# Editing a minibinder against a MarR family regulator

Target, a DNA-binding MarR family transcriptional regulator: MATKTAVDADLAGALVQTMHVLQDLYAETSRPLGLTPQQAHLLCVLLGGPLGMTELSRILSIERSSLTSMVDRLERRDLVARIPDPKDRRACQIELTTAGLQQAHEAHDAFTQRIEALTADLSSTARRTLATTLTGIVARA

Starting minibinder, 93 residues: MDLRETVLSPAEILEALEKQAELLYEESDEDFRIKAFKAVEGDETTYYIYVRSRKFLGGFKEFVSVYKDKADAEKALEYILEFARKGRSHYVR

Modelled complex:
């Protein structure tokens, strides 16, 4: 019989274990592409078009200097390119090259397929409720 | 000159391309509009791909991608079209 405190501990534990599973999946889908999980995440975010350094740093939750180093490495691999920011001459946006687009597409598909497989036994209602609940939790963080 | 180096929005870039560039490809449906252009300025050739989609990568996106190499542009267009067509509402948005 679960108390309110025991139920809260079960939820926290489930979330932590889910986090570890997702981190492992990201690593597994990134490795064949020669990408770290953060690099794969950056490329996938850029599938929606060019983004500036400040916005990318915020999305990836990493320091600007770390982002700069990551972009430099990806640029040397011809996966991204810096372009001028039309709204700020001293800034740049980062965009995918054709090769980067290919890798971002592969990383995105591989990861989402693994998530779909993990959640395949959930009903449509359960999937919708879970997504809504998790989105609400992320918004409050 | 790369039109993205201007302060024009993606829609304004599209308007300029429709007046000044050669349309290479277009495909649209109720969810997306994708157009590829070839622009020649002097002896330089630039390829543009305009993308507008309601279902692209978790929601509404509108942007322009630019390529200097025709083969790169063709490959990019192929990937972009594949993604736009697959971007049906399967809880991705």
């Amino acid at each position: 019989m679960a108390t309110k405190t025991a139920v809260d501990a079960d939820l926290a534990g489930a979330l932590v274990q889910t986090m570890h599973v997702l981190q492992d999946l990201y690593a597994e889908t990134s490795r064949p592409l020669g990408l770290t999980p953060q690099q794969a995440h950056l490329l996938c975010v850029l599938l929606g078009g060019p983004l500036g350094m400040t916005e990318l740093s915020r999305i990836l939750s990493i320091e600007r200097s770390s982002l700069t180093s990551m972009v430099d490495r990806l640029e040397r691999r011809d996966l991204v390119a810096r372009i001028p920011d039309p709204k700020d001459r001293r800034a740049c946006q980062i965009e995918l090259t054709t090769a980067g687009l290919q890798q971002a597409h592969e990383a995105h598909d591989a990861f989402t397929q693994r998530i779909e497989a993990l959640t395949a036994d959930l009903s449509s209602t359960a999937r919708r409720t879970l997504a809504t609940t998790l989105t609400g939790i992320v918004a409050r963080a | 000159m790369d039109l993205r180096e201007t302060v024009l929005s993606p829609a304004e870039i599209l308007e300029a391309l429709e007046k000044q560039a050669e349309l290479l490809y277009e495909e649209s449906d109720e969810d997306f509009r994708i157009k590829a252009f070839k622009a020649v300025e002097g002896d330089e050739t630039t390829y543009y791909i305009y993308v507008r989609s309601r279902k692209f990568l978790g929601g509404f996106k509108e942007f322009v991608s630019v390529y200097k190499d025709k083969a790169d542009a063709e490959k990019a267009l192929e990937y972009i079209l594949e993604f736009a067509r697959k971007g049906r509402s399967h809880y991705v948005r």

The site centred on a helix end and loop of the target, L47 to P50, and a target helix face running from T98 to D109. The binder met the first with F56 and L57 from a loop and K61 and F63 from strand 4. Its helix 2 lay along the second, presenting D72, K75, Y79, E82, F83 and K86. Binder R4 and E5 reached a further patch formed by target I83, P84 and E95.

All structures and outcomes here were computed, with each effect resting on a predicted interface score that no experiment has confirmed. Below, residues belong to the binder unless marked as the target's.

## 1. F63S

With F63S, in strand 4, predicted binding was weaker than for the starting design. The phenylalanine had rested against target G48, G49 and P50, whereas the serine variant could not be placed reliably. Glycines leave their backbone exposed, and serine was probably too small to cover that surface as a flat ring does.

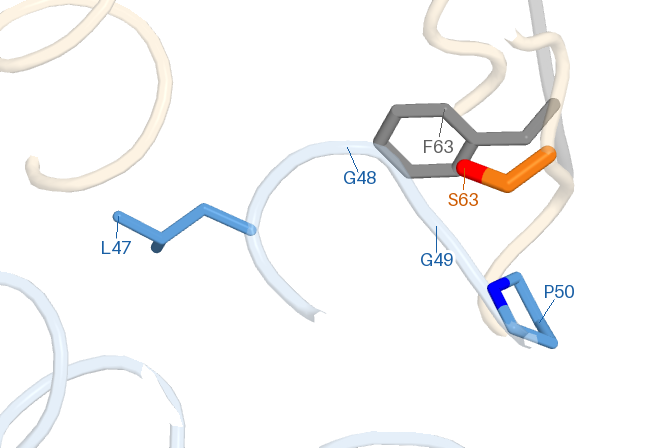
F63S beside target L47, G48, G49 and P50, with the old side chain in gray, the new one in orange and target residues in blue. These views use one predicted model apiece and draw its polar contacts as dashes; the text goes by what most predictions agree on, which may be fewer bonds.

## 2. Y79L

Y79L, in helix 2, was far superior by the score and was carried forward. Tyrosine had lain against target L101 and Q102, hydrogen-bonding to the latter. Leucine gave up the bond but kept both neighbours, suggesting that a compact nonpolar side chain fitted this helix face better than a long aromatic one.

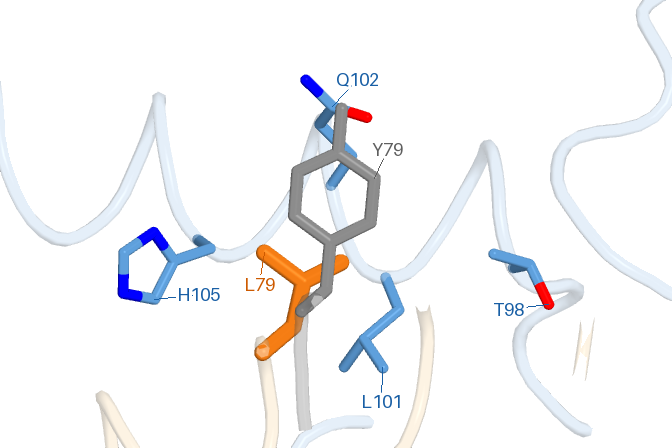
Y79L with target T98, L101, Q102 and H105.

## 3. R93Y

At the binder's last residue, R93Y was predicted to improve binding greatly, and it was kept. Arginine had only grazed target S124, while tyrosine settled on target C44 and V45, a nonpolar patch suited to a ring. Y91 and the backbone of V92 also engaged target H108. Anchoring the tail apparently outweighed contacts lost by K61, E82 and F83.

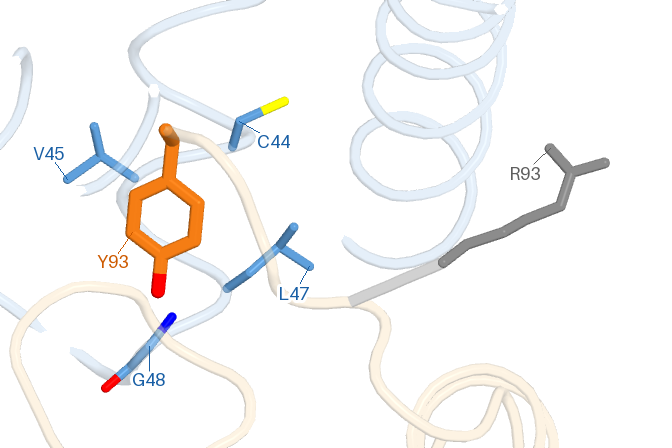
R93Y near target C44, V45, L47 and G48, with the old binder overlaid on the new pose.

## 4. A76T

Predicted binding became much weaker with A76T, in helix 2. Alanine had sat just within reach of target T98 and L101. Threonine hydrogen-bonded to the first and pressed on the second, but the binder shifted, parting F56 from target L47 and G48, and I80 from target L101. There seemed to be little room for a branched side chain.

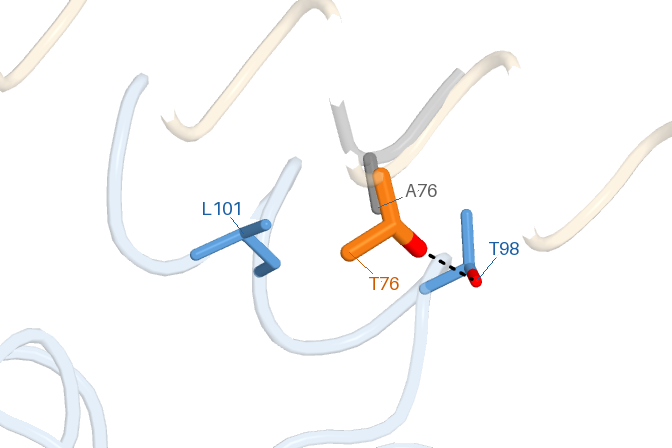
A76T with target T98 and L101.

## 5. T6S, V7G and L14N

Together, T6S, V7G and L14N were inferior by the score. Loop positions 6 and 7 traded a faint contact with target P86 for one with target R89, and position 14, in helix 1, had no consistent partner before or after. These contacts explained little, and no single edit could be blamed.

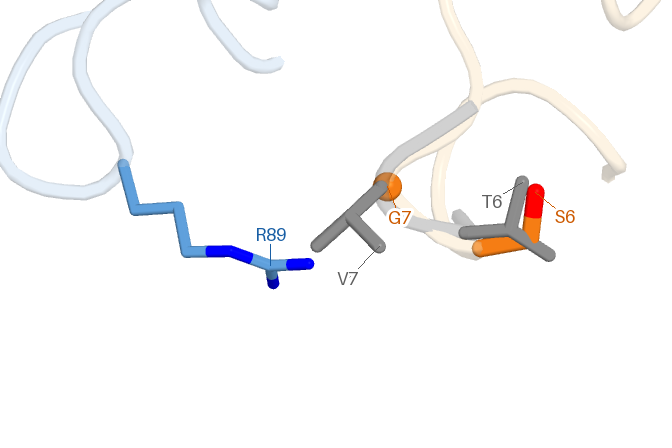
V7G and T6S near target R89, with the old binder overlaid on the new pose.

## 6. F63Y

F63Y left predicted binding about the same and was not adopted. Tyrosine stayed on target G49 and P50 but left target G48, and the binder moved, gaining some contacts and losing others. Set beside the serine result, this suggested that the ring mattered and an added hydroxyl was tolerated.

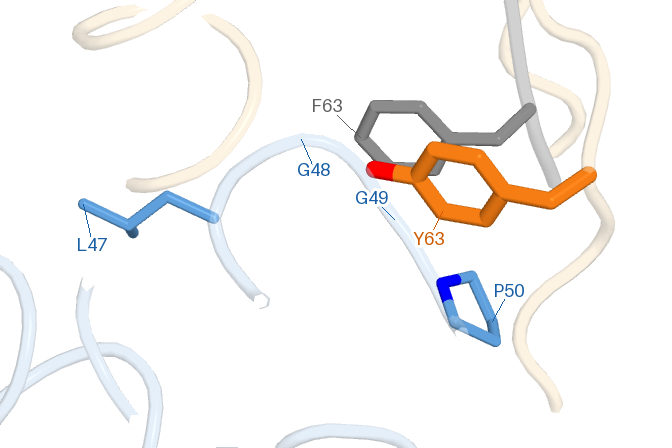
F63Y beside target L47, G48, G49 and P50.

## 7. Y93Q

Y93Q was predicted to impair binding severely. Glutamine lay against target I59 instead of target C44 and V45, and the backbone hydrogen bond from V92 to target H108 disappeared. A flexible polar amide was probably a poor substitute for the ring that had held the tail on nonpolar surface.

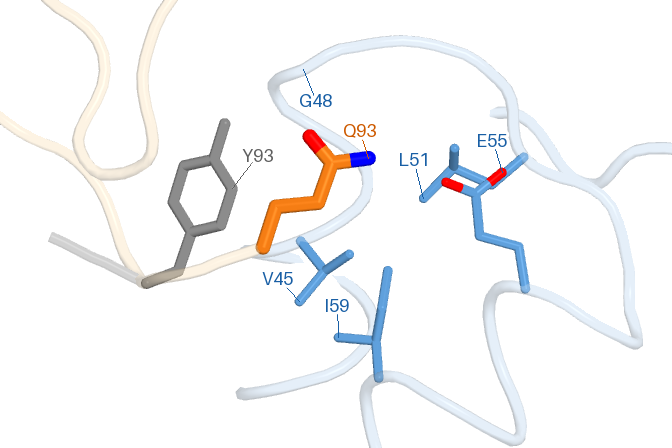
Y93Q among target V45, G48, L51, E55 and I59, with the old binder overlaid on the new pose.

## 8. R4Q

By the score, R4Q was far inferior to the best design so far. Arginine, in the N-terminal loop, had formed a salt bridge with target E95, whereas the shorter, neutral glutamine found no lasting partner. The charge pair appeared to be worth more than the packing that V7 and K61 gained.

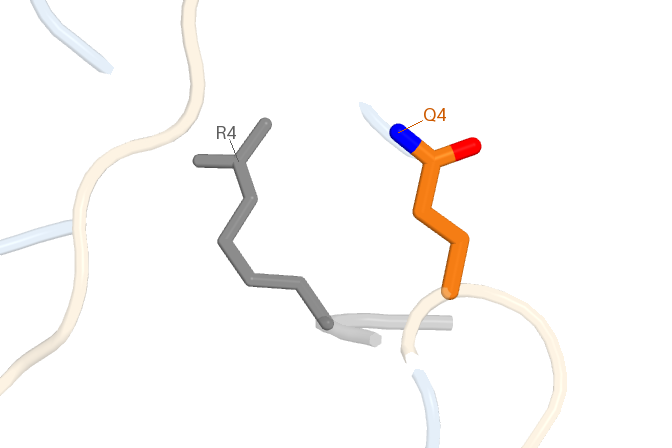
R4Q, with the old binder overlaid on the new pose and no target residue near enough to draw.

## 9. F56L, A76E and F83I

Combining F56L, A76E and F83I gave much weaker predicted binding. F56 had covered target L47 and G48, and F83 target H105 and H108, but the variant had no dependable placement. Both the removal of rings and a charge near target L101 were plausible causes, which this trial could not separate.

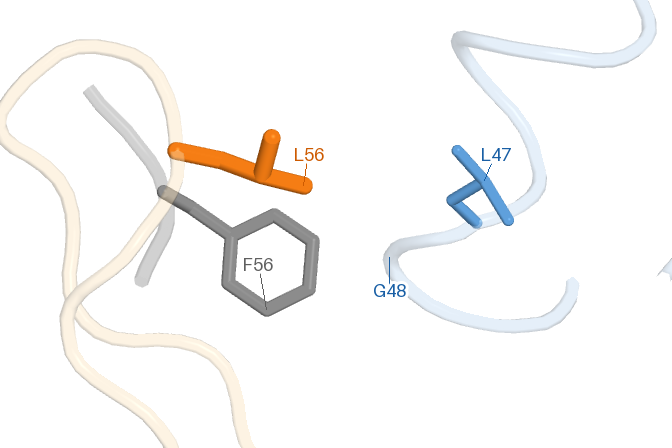
F56L by target L47 and G48, with the variant overlaid on the earlier design's pose.

## 10. V92S

The tail edit V92S was predicted to impair binding. Valine had leaned on target T112 while its backbone hydrogen-bonded to target H108. Serine held neither contact, the pose changed, and Y91 also left target H108. Since serine offers the same backbone groups, valine's nonpolar bulk may have been what positioned the tail.

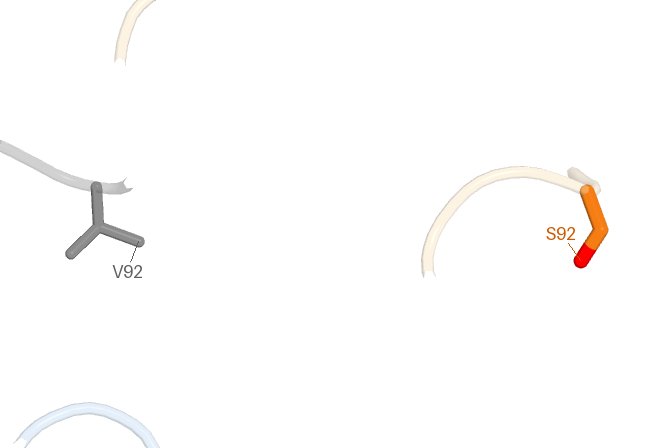
V92S, with the old binder overlaid on the new pose and no target residue within drawing range.

## 11. K61M, A76L and I80Y

The variant carrying K61M, A76L and I80Y was far inferior by the score. Beforehand, K61 had brushed target G48, A76 had lain near target T98 and L101, and I80 had rested on that same leucine. Afterwards the binding position was uncertain. Enlarging side chains a turn apart may have crowded helix 2, though none of the edits was isolated here.

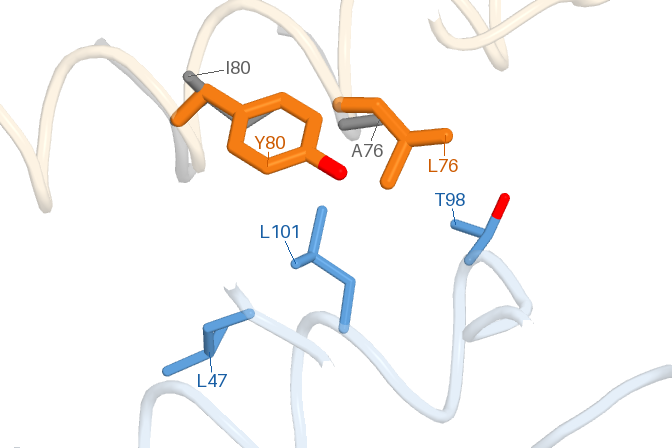
I80Y and A76L with target L47, T98 and L101.

## 12. D72Q

D72Q, in helix 2, weakened predicted binding. The backbone hydrogen bond to target T98 survived, but glutamine did not nestle against that residue as aspartate had. F56 also lost target L47 and G48, and Y91 lost target H108. The shorter side chain seemed to seat the helix better.

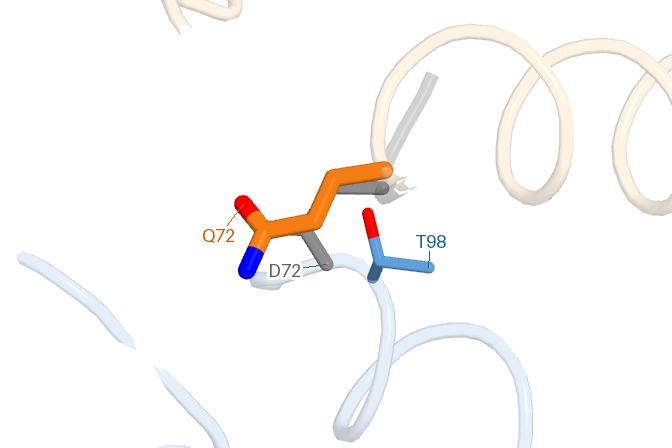
D72Q beside target T98.

## 13. D72Y

At the same position, D72Y was predicted to impair binding greatly. Again only the backbone bond to target T98 remained, and this time the binder shifted, taking F56 and F63 off target G48. Bulk could explain the greater cost of tyrosine, although both replacements also removed a negative charge.

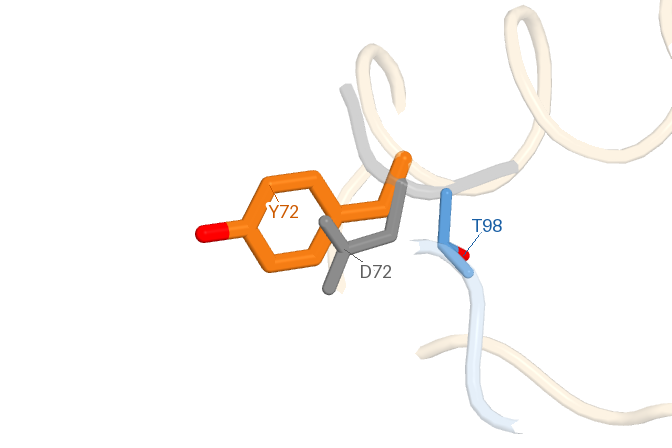
D72Y beside target T98.

## 14. V7F, F63V and D72H

Predicted binding was far weaker with V7F, F63V and D72H. The original residues had met target P86 (lightly), G48 to P50, and T98, respectively, while the variant yielded no trustworthy arrangement. Losing the ring at 63 and the aspartate at 72 echoed earlier setbacks, but each edit's share was unknown.

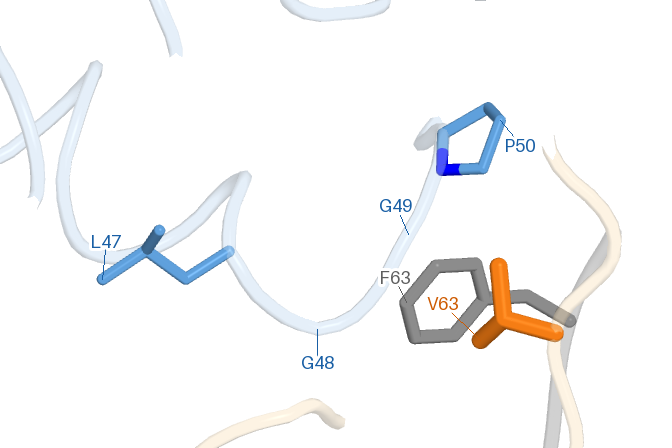
F63V near target L47, G48, G49 and P50, with the variant overlaid on the earlier design's pose.

## 15. V7N, K75Y and Y93Q

As a set, V7N, K75Y and Y93Q were far inferior by the score. Position 7 still skimmed target P86 and position 75 still lay on target T98, but Q93 left target C44 and V45 and scarcely reached target I59. The binder moved, and D72 and V92 lost their backbone bonds to the target. Y93Q had been very costly alone, so little could be inferred about the other edits.

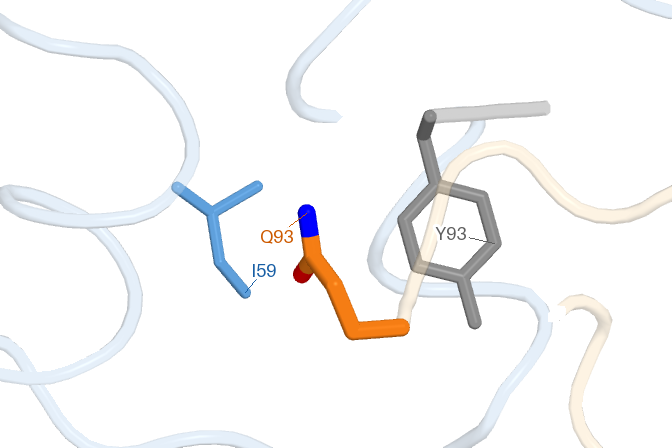
Y93Q near target I59, with the old binder overlaid on the new pose.

## 16. S53L, I80R and R88Y

Predicted binding was stronger with S53L, I80R and R88Y, and all three were carried forward. Neither S53, in strand 3, nor R88, in a loop, had held a regular contact. Now L53 met target G48, and Y88 lay on target H108 while hydrogen-bonding to target D109. R80 kept isoleucine's contact with target L101 and added a hydrogen bond to the backbone of target L47, as arginine's hydrocarbon stem and polar tip allow.

The pose also changed, bringing F56 to target T135 and L57 to target A139. The gain could not be assigned to any one edit.

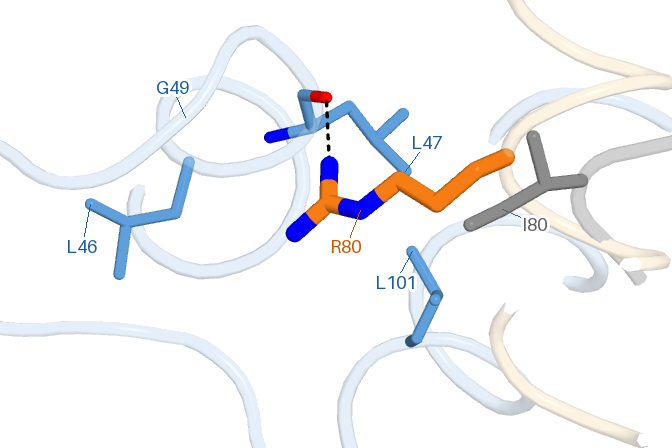
I80R with target L46, L47, G49 and L101.

## 17. A76L

Against the new best design so far, A76L was predicted to impair binding sharply. Leucine made fuller contact with target L101 than alanine had, but D72 stopped packing against target T98 and K75 lost a hydrogen bond to target Q102. As with threonine, extra volume here probably disturbed the fit of neighbouring residues.

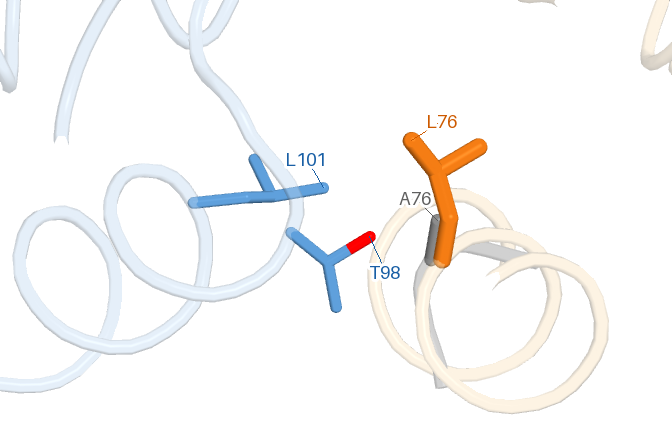
A76L with target T98 and L101.

## 18. L79I

L79I was about level by the score, so leucine stayed. Both isomers touched target L101, Q102 and H105. Hydrogen bonds from the backbone at 79 to target H105 and from K75 to target Q102 were lost at no evident cost, suggesting that this position chiefly called for medium-sized nonpolar bulk.

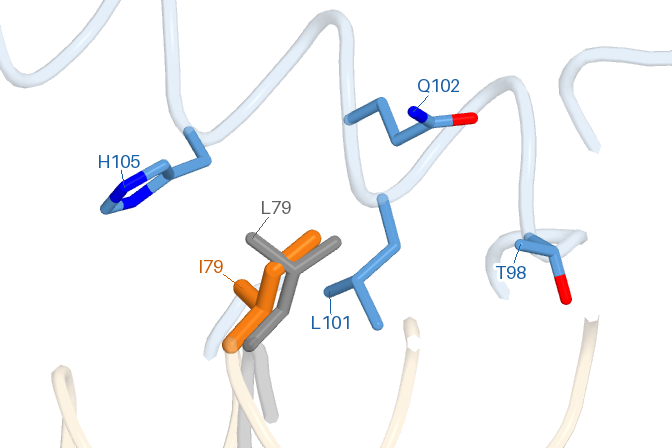
L79I with target T98, L101, Q102 and H105.

## 19. T6D, L53Q and R80W

T6D, L53Q and R80W together weakened predicted binding. D6 came just within reach of target R89, and Q53 only brushed target L47 and G48, where leucine had sat against the glycine. W80 rested on target L47 and L101 without arginine's hydrogen bond to the target backbone. That loss or the looser fit at 53 might have been responsible, but the edits were not tested apart.

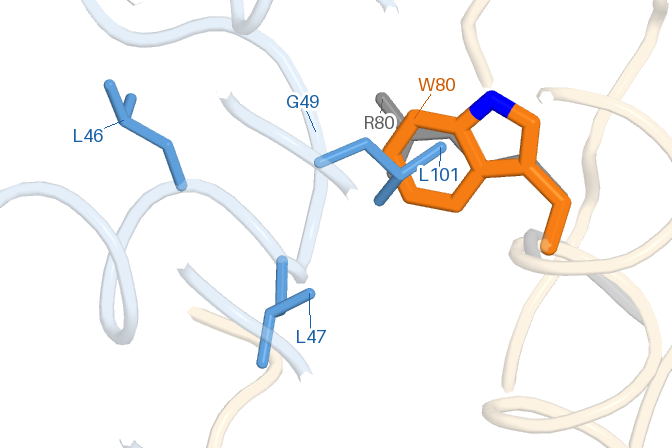
R80W with target L46, L47, G49 and L101.

## The final design and what the target wants

The overall best design came from trial 16 and carried S53L, Y79L, I80R, R88Y and R93Y. It was far superior to the start by the score, and its interface was predicted with confidence.

Final sequence: MDLRETVLSPAEILEALEKQAELLYEESDEDFRIKAFKAVEGDETTYYIYVRLRKFLGGFKEFVSVYKDKADAEKALELRLEFARKGYSHYVY

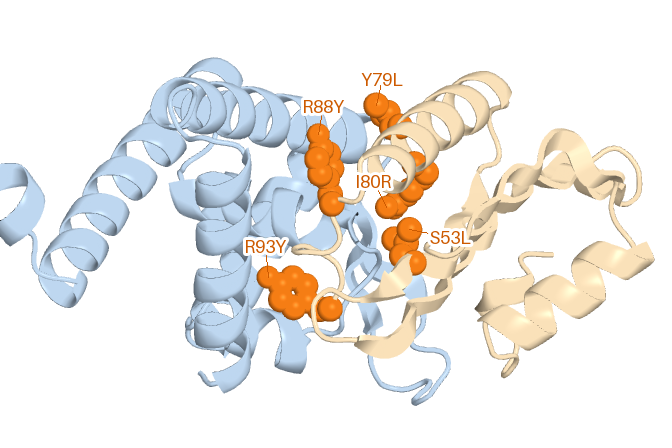
The whole final complex, with the target in pale blue, the binder in pale orange and side chains that differ from the start as orange spheres.

The predictions favored a binder anchored at both ends of its chain. Near the N terminus, that meant arginine at 4, paired with target E95. In the tail, it meant valine at 92 and tyrosine at 93, whose ring finally lay on target V45, L51 and I59, while Y91 covered target C44, V45, L47 and H108.

Between those anchors, they favored an aromatic ring at 63 over the target's glycine and proline loop, and leucine or isoleucine at 79 against target L101, Q102 and H105. Helix 2 fared best with a short aspartate at 72 and a small alanine at 76. L53, R80 and Y88 were favored as a group, adding packing as well as hydrogen bonds to target D109 and the backbone of target L47.

By these predictions, the changes to avoid were larger side chains at 72 or 76, a return to tyrosine at 79, loss of the charge at 4, and small or flexible polar residues at 63, 92 or 93. A new local contact was a poor bargain when, as at 76, it appeared to unsettle the surrounding fit.